A tyrosine flanked by a proline and a histidine marked this site on a bacterial esterase, where aromatic and aliphatic side chains lay among charged ones. The starting design was a 65-residue minibinder. All structures and binding outcomes described here came from computation, and none from experiment.

Target sequence: MQIRYYKEYSRYLDRFMEFKAYGHAGRPIIIFPCQSGRFYDWEDRHMCDLAAPWIDSGKLQIFTADSIDPESWDNHGPERPRIEMQERWYNYVCEELTPRILQINREQGEDHTGRVLVGGASMGAGHAVNFYLRRPDLYNGTIALSGLYSSRMFFGDYMDDLVYRNSPCDYMRNFPDDHPYKKLYAQADKFIMCCGQGAWEGDLLASTKELQSILESKDIHPIVDIWGTDVSHDWPWWEKQWTYFLQMTLGNP

Starting binder: MSKKKKVTEEEREEAVLKLAGSDEFFLFGKPGEKSTLEEIDAVIDEMEIDEDEDIEDAVRRRLRR

Structure prediction before any mutation:
């Protein structure tokens, strides 16, 4: 597979941001790291190699983003500066990274909508679903593994307008019944949220079920796939889930 | 006098989608507040626009005070 490294200035973050591209054609997906992870983690965990059948056949192009979780979700400072950094990163992804990814991908002449898949595990799954729900005009499906969809684990009882905008379990609860995004969610390629029931999955399972319940009450129907009690919050299970949902989303290689 | 028209339902949906994607508006509502979507809908219901006018920009102008 073709692998390319990028380091490009972000106006929203006022710094250089790194990402990698894997493949040459096919459906673009942005992968977000686990908590305080890096743009190289998906490759280091062999997740890009597991996708090689789809990548090499030209059906998938992976773009691994970098996070700023150490300055936001995983920071121990005051809450307002932390969530301000999250929203700047959110804007970087939507307004800088995503257009750049589409520019890199567009040579294939594929995907008439120009919309991108988003995915990841743990914190990365939470990010992916937040992007999808806030911008279904940019992102038209998810592969979200063991995600957390509420600010409560990282911000506790603290709430402001920006924490609210980054907490799907909060803002989807107030989703207007006549919102035009409802048609976009219904047209999604696959909106997938997966979680095991085993070791260290307890809070993630509860969060996944909470968001599922909220979405269903709004007539929004994600694919929620709850795996067994032997399925833990760890890379060996995310590897199996990743290839399983690639097959579901993209079909045969 | 330039001719004005009412916004169609298709034009309303397209404009609201663009506004929802902006950083200026957050259309998911807040507890105990009138949603920004209701404000946008009210403005669009009252608007008459030139046929070549950008509806999104017209809404932004009317809501900025």
């Amino acid at each position: 597979m073709q692998i390319r490294y990028y380091k490009e200035y972000s106006r929203y973050l006022d710094r250089f941001m790194e990402f990698k591209a894997y493949g040459h054609a096919g459906r673009p997906i942005i992968i977000f790291p686990c908590q305080s992870g890096r743009f190289y983690d998906w490759e280091d965990r062999h997740m890009c190699d597991l996708a090689a059948p789809w990548i090499d056949s030209g059906k998938l192009q992976i773009f691994t983003a970098d996070s700023i979780d150490p300055e936001s979700w995983d920071n121990h400072g005051p809450e307002r500066p932390r969530i301000e950094m999250q929203e700047r990163w959110y804007n970087y992804v939507c307004e800088e990274l995503t257009p750049r990814i589409l520019q890199i991908n567009r040579e294939q002449g594929e995907d008439h909508t120009g919309r991108v898949l988003v995915g990841g595990a743990s914190m990365g799954a939470g990010h992916a679903v937040n992007f999808y729900l806030r911008r279904p005009d940019l992102y038209n499906g998810t592969i979200a593994l063991s995600g957390l969809y509420s600010s409560r684990m990282f911000f506790g009882d603290y709430m402001d307008d920006l924490v609210y905008r980054n907490s799907p379990c909060d803002y989807m609860r107030n989703f207007p019944d006549d919102h035009p995004y409802k048609k976009l969610y219904a047209q999604a390629d696959k909106f997938i949220m997966c979680c095991g029931q085993g070791a260290w999955e307890g809070d993630l399972l509860a969060s996944t079920k909470e968001l599922q319940s909220i979405l269903e009450s709004k007539d929004i129907h994600p694919i929620v796939d709850i795996w067994g009690t032997d399925v833990s919050h760890d890379w060996p299970w995310w590897e199996k889930q990743w290839t399983y949902f690639l097959q579901m989303t993209l079909g045969n290689p | 006098m330039s001719k004005k028209k009412k916004v169609t339902e298709e034009e309303r949906e397209e404009a609201v989608l663009k506004l929802a994607g902006s950083d200026e508006f957050f259309l998911f509502g807040k507890p105990g507040e009138k949603s920004t979507l209701e404000e946008i809908d009210a403005v669009i219901d009252e608007m008459e626009i030139d046929e070549d006018e950008d509806i999104e920009d017209a809404v932004r102008r009317r809501l900025r005070r």

The binder's first helix met that tyrosine, target Tyr181, along with Pro180. The following loop covered target Tyr164, Tyr171 and Phe175, and the second helix reached target Pro176. Each mutant of the binder was made from, and compared with, the reference, meaning the best design so far.

## Mutant 1

Tyrosine in place of Phe28 was predicted to bind worse. The phenylalanine had nestled among target Arg134, Tyr171, Met172, Phe175 and Tyr181, whereas the mutant could not be placed reliably. An added hydroxyl may have been costly to bury in these largely nonpolar surroundings.

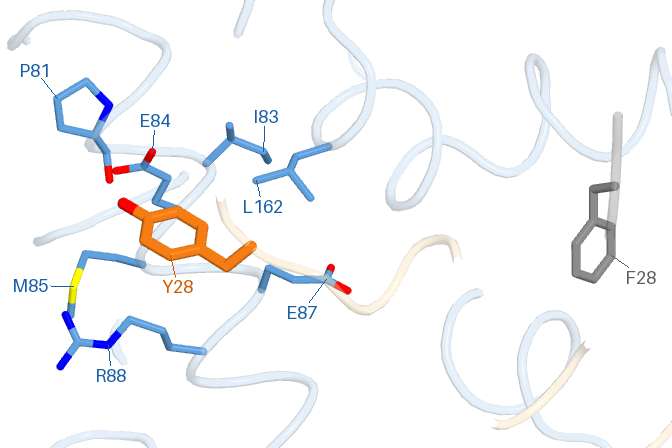
Tyrosine (orange) in place of Phe28 (gray), overlaid on the reference pose, with target residues including Ile83, Met85 and Leu162 in blue. Throughout, dashed lines are the polar contacts of just the one model drawn; the text counts only contacts that most of the models share.

## Mutant 2

The calculation disfavored threonine in place of Ala20 combined with methionine in place of Phe28. Ala20 had rested against target Tyr181 and hydrogen-bonded to it through the backbone. No dependable arrangement emerged, and either the branched threonine or the loss of the aromatic ring could have been responsible.

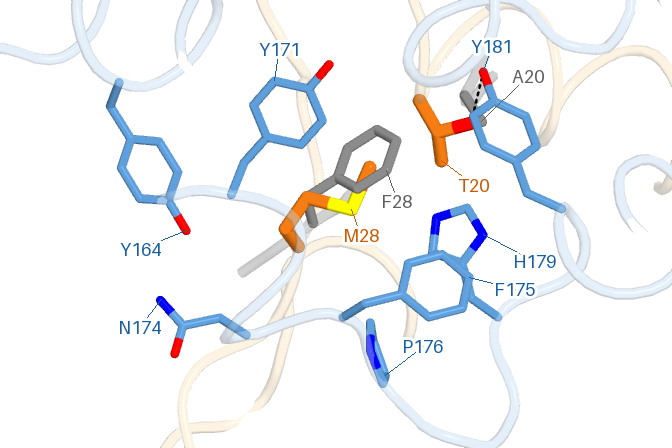
Threonine in place of Ala20 and methionine in place of Phe28, with target Tyr171, Phe175 and Tyr181.

## Mutant 3

With tyrosine in place of Glu13, the design was less likely to bind, by the model. The mutation removed a salt bridge to target Lys183, which may have mattered in this sequence, but the binder's position was too uncertain to assign new contacts.

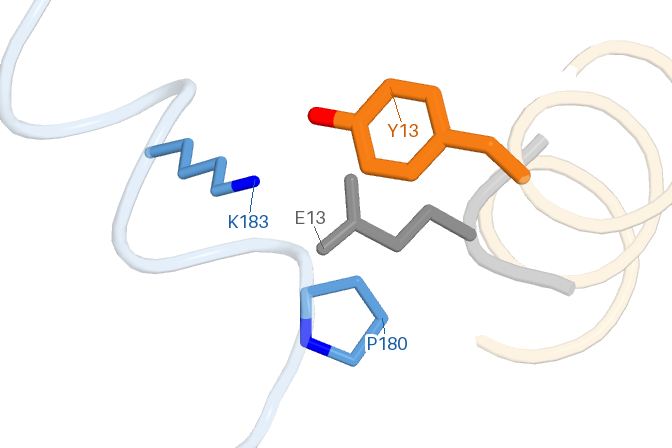
Tyrosine in place of Glu13, with target Pro180 and Lys183.

## Mutant 4

Tyrosine in place of Leu17 was disfavored by the calculation. Leucine had fitted against target Pro180, Tyr181 and Leu184. A longer, rigid ring with a polar tip perhaps suited that space poorly, although the modelled complex was too doubtful to show this.

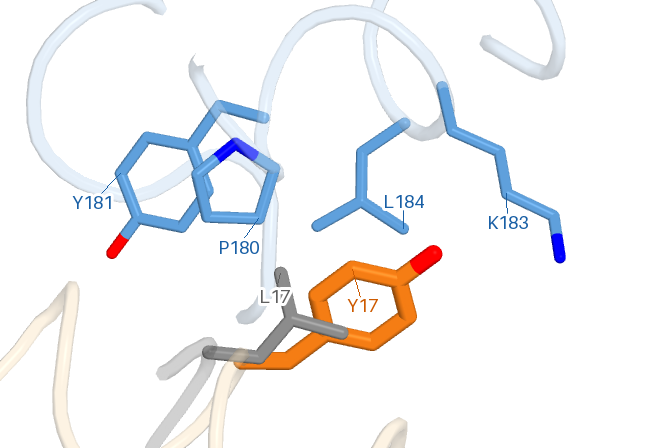
Tyrosine in place of Leu17, with target Pro180, Tyr181 and Leu184.

## Mutant 5

Tryptophan in place of Asp23, with tyrosine in place of Phe26, worsened predicted binding. Asp23 had only grazed target Arg165, while Phe26 had lain against target Arg134, Tyr164, Arg165 and Tyr171. Both mutations added bulk, and one removed a negative charge near arginine. The mutant had no trustworthy placement, and their effects could not be separated.

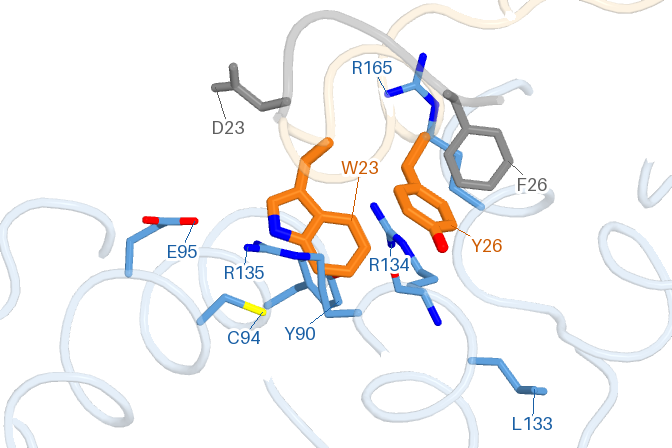
Tryptophan in place of Asp23 and tyrosine in place of Phe26, overlaid on the reference pose, with target Arg134, Arg135 and Arg165.

## Mutant 6

A mutant carrying tyrosine in place of Glu13 and leucine in place of Lys30 was predicted to bind worse. Lys30 had made marginal contact with target Asp161, Tyr164 and Asn174, and the new interface was unresolved. Leucine evidently did not rescue the position 13 mutation, which again removed the bridge to target Lys183.

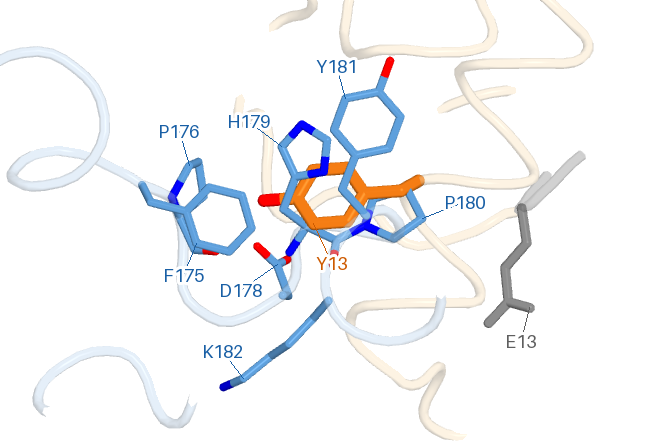
Tyrosine in place of Glu13, overlaid on the reference pose, with target His179, Pro180 and Tyr181.

## Mutant 7

Lysine in place of Gly21 made binding less likely, by the model. The glycine backbone had hydrogen-bonded to target Arg135 and Tyr181. Lysine's contacts could not be established, but repulsion from the similarly charged Arg135 was a plausible cost. The starting design remained the reference.

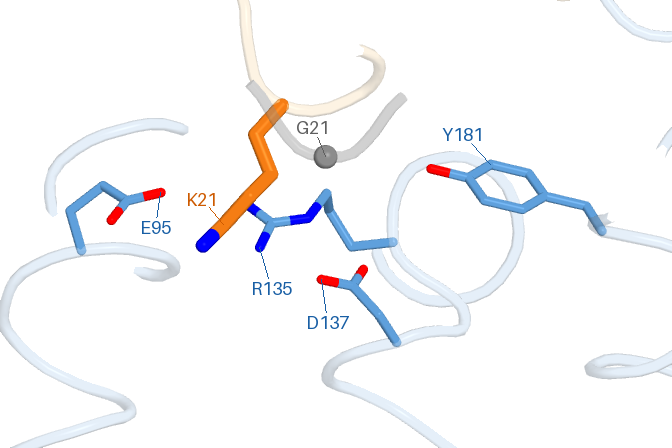
Lysine in place of Gly21, with target Arg135, Asp137 and Tyr181.

## Mutant 8

Isoleucine in place of Gly21 was predicted to bind better and was carried forward. The glycine's backbone hydrogen bonds gave way to packing against target Asp137. Elsewhere, binder Asp23 gained a salt bridge to target Arg134, while binder Leu17 and Phe26 lost contact with target Leu184 and Arg134, respectively. An uncharged, branched side chain may have filled space here without lysine's electrostatic penalty.

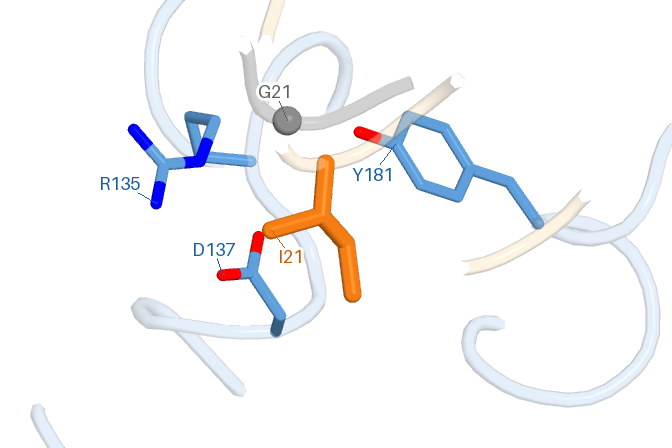
Isoleucine in place of Gly21, with target Arg135, Asp137 and Tyr181.

## Mutant 9

Leucine in place of Gly29 was disfavored by the calculation. Its backbone kept the hydrogen bond to target Tyr164 and added one to Asn174, and binder Leu17 regained target Leu184. However, binder Ala20 lost both its packing and its hydrogen bond with target Tyr181, and the bridge from Asp23 to target Arg134 broke. These distant losses appeared to outweigh the gains.

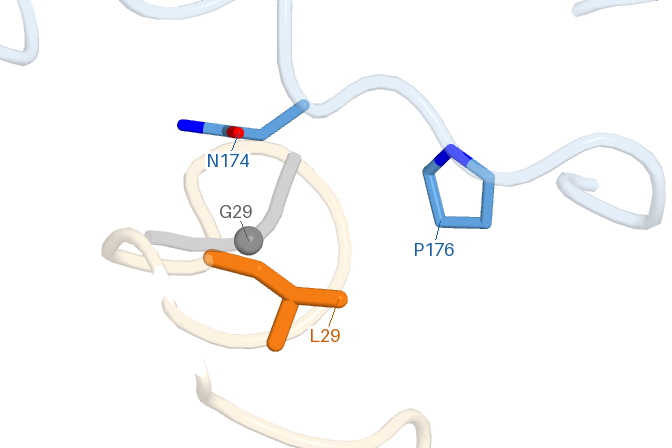
Leucine in place of Gly29, with target Asn174 and Pro176.

## Mutant 10

Tyrosine in place of Glu13, now alongside Ile21, was favored by the calculation, and this mutant became the reference. Instead of a salt bridge to target Lys183, the residue formed a hydrogen bond to the backbone of target Pro180 and lay against both Pro180 and Lys183. Only Ile21 distinguished this design from mutant 3, suggesting that it supported an arrangement in which the ring was useful.

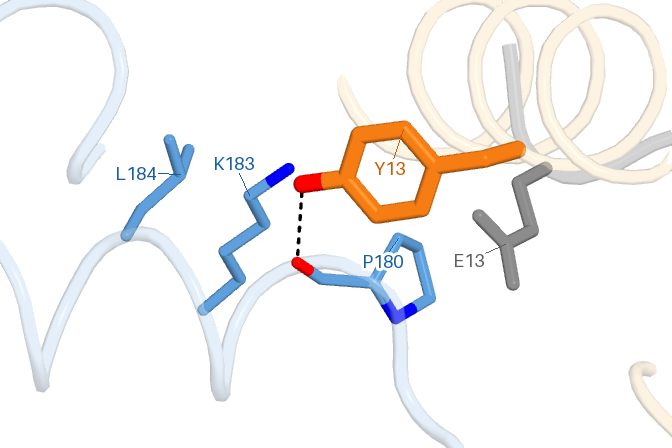
Tyrosine in place of Glu13, with target Pro180, Lys183 and Leu184.

## Mutant 11

With glutamate in place of Ala20, predicted binding declined. Glutamate touched and hydrogen-bonded to target His179 and still met Tyr181, but the backbone hydrogen bond to Tyr181 disappeared, as did contact between binder Phe28 and target Arg134. Alanine's small size probably allowed a closer backbone approach.

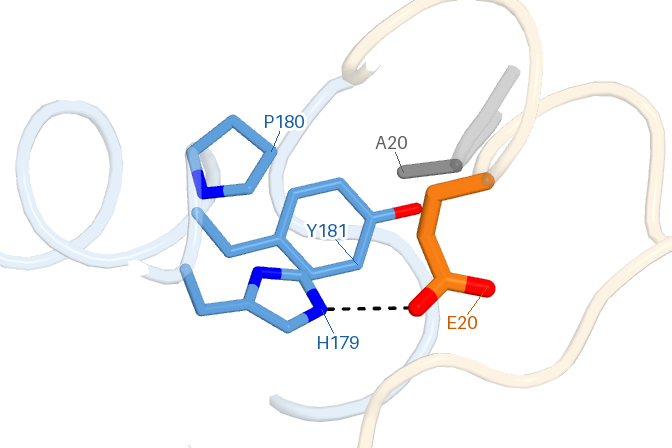
Glutamate in place of Ala20, with target His179, Pro180 and Tyr181.

## Mutant 12

Histidine in place of Phe26, with serine in place of Asp54, made the design more likely to bind, by the model, and both were kept. Phe26 had contacted target Tyr164, Arg165 and Tyr171, yet histidine had no persistent partner on the target, nor did either residue at position 54.

Binder Phe28 gained a backbone hydrogen bond to target Tyr164 and packing against Arg165 and His179, while giving up Arg134 and a main-chain hydrogen bond with Phe175. The loop may have settled more favorably, but neither mutation was tested alone.

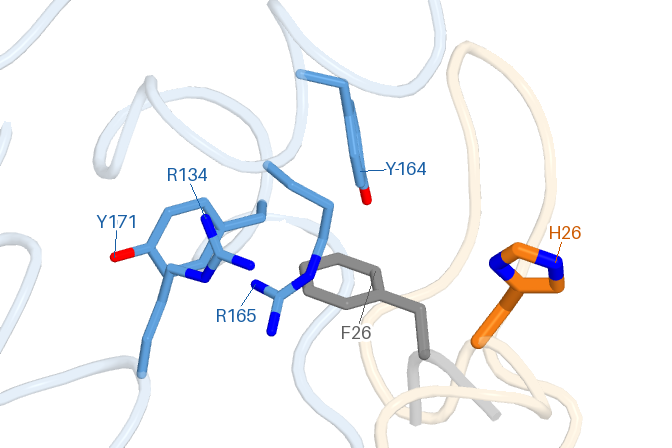
Histidine in place of Phe26, with target Arg134, Tyr164, Arg165 and Tyr171.

## Mutant 13

Glutamine in place of Tyr13, together with asparagine in place of Leu37, was predicted to bind far worse. Tyr13 had covered target Pro180 and Lys183, and Leu37 had leaned on target Pro176 and Asp178. No credible complex resulted. Polar amides were presumably poor partners for the proline rings, though either mutation might have dominated.

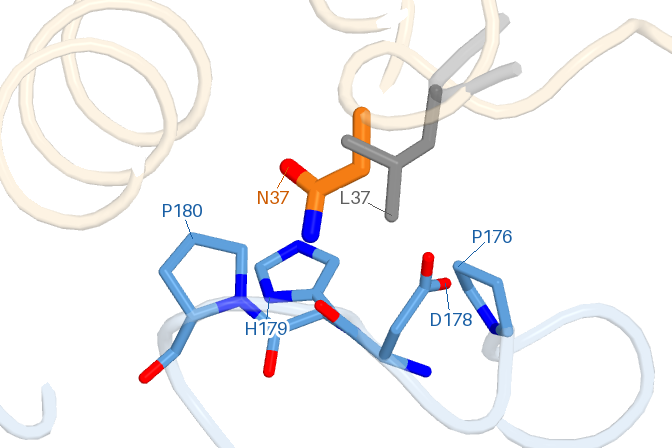
Asparagine in place of Leu37, overlaid on the reference pose, with target Pro176 and Asp178.

## Mutant 14

Lysine in place of Glu33 plus alanine in place of Ser35 was strongly disfavored by the calculation. Glu33 had made a backbone hydrogen bond to target Asn174, and Ser35 had touched target Pro176. The mutant's placement was uncertain. Since both contacts could in principle have survived, they did not explain so large a decline.

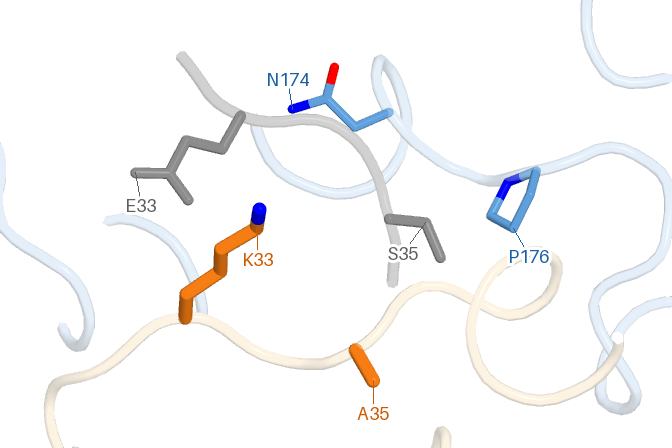
Lysine in place of Glu33 and alanine in place of Ser35, overlaid on the reference pose, with target Asn174 and Pro176.

## Mutant 15

Proline in place of Leu17 left the design much less likely to bind, by the model, and without a well-defined position on the target. Leucine had bridged target Pro180 and Tyr181. Proline, which is shorter and lacks a backbone amide hydrogen, probably both reduced that packing and distorted the first helix.

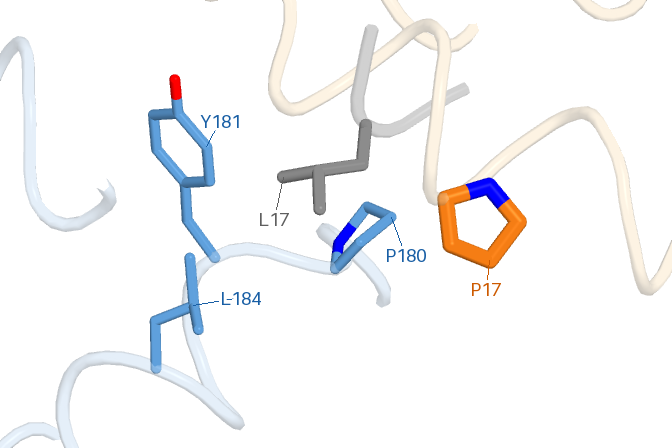
Proline in place of Leu17, with target Pro180, Tyr181 and Leu184.

## Mutant 16

With glutamine in place of Phe28 and leucine in place of Lys30, predicted binding fell sharply. Phe28 had been surrounded by target Arg165, Tyr171, Met172, Phe175, His179 and Tyr181, whereas Lys30 had merely brushed target Tyr164 and Asn174. Loss of the ring was the likelier cause, although it was not isolated and the new contacts were indeterminate.

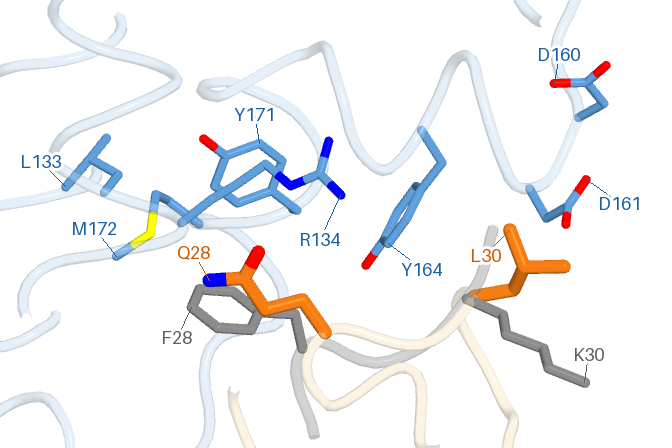
Glutamine in place of Phe28 and leucine in place of Lys30, with target Tyr164, Tyr171 and Met172.

## Final design and target preferences

Mutant 12 was the best design overall, with a confidently modelled interface and far better predicted binding than the start. It carried tyrosine in place of Glu13, isoleucine in place of Gly21, histidine in place of Phe26 and serine in place of Asp54.

Final binder: MSKKKKVTEEERYEAVLKLAISDEFHLFGKPGEKSTLEEIDAVIDEMEIDEDESIEDAVRRRLRR

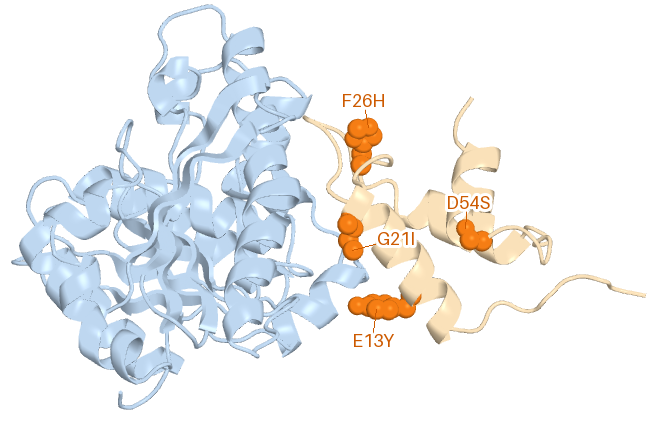
The final complex, with the target pale blue, the binder pale orange and side chains differing from the start as orange spheres.

The predictions favored phenylalanine at binder position 28, set among target Tyr171, Met172, Phe175 and Tyr181. Along the first helix, facing target Pro180 and Tyr181, they favored leucine at 17, a small alanine at 20, isoleucine at 21 and, with that isoleucine present, tyrosine at 13. The favored design also paired acidic Asp23 with target Arg134 and Arg165, and kept Ser35 and Leu37 against target Pro176, although these positions were changed only in double mutants.

The calculation disfavored tyrosine at binder position 28, tyrosine or proline at 17, glutamate at 20, lysine at 21 and leucine at 29. New hydrogen bonds brought no net predicted benefit when the backbone bond from position 20 to target Tyr181 was lost.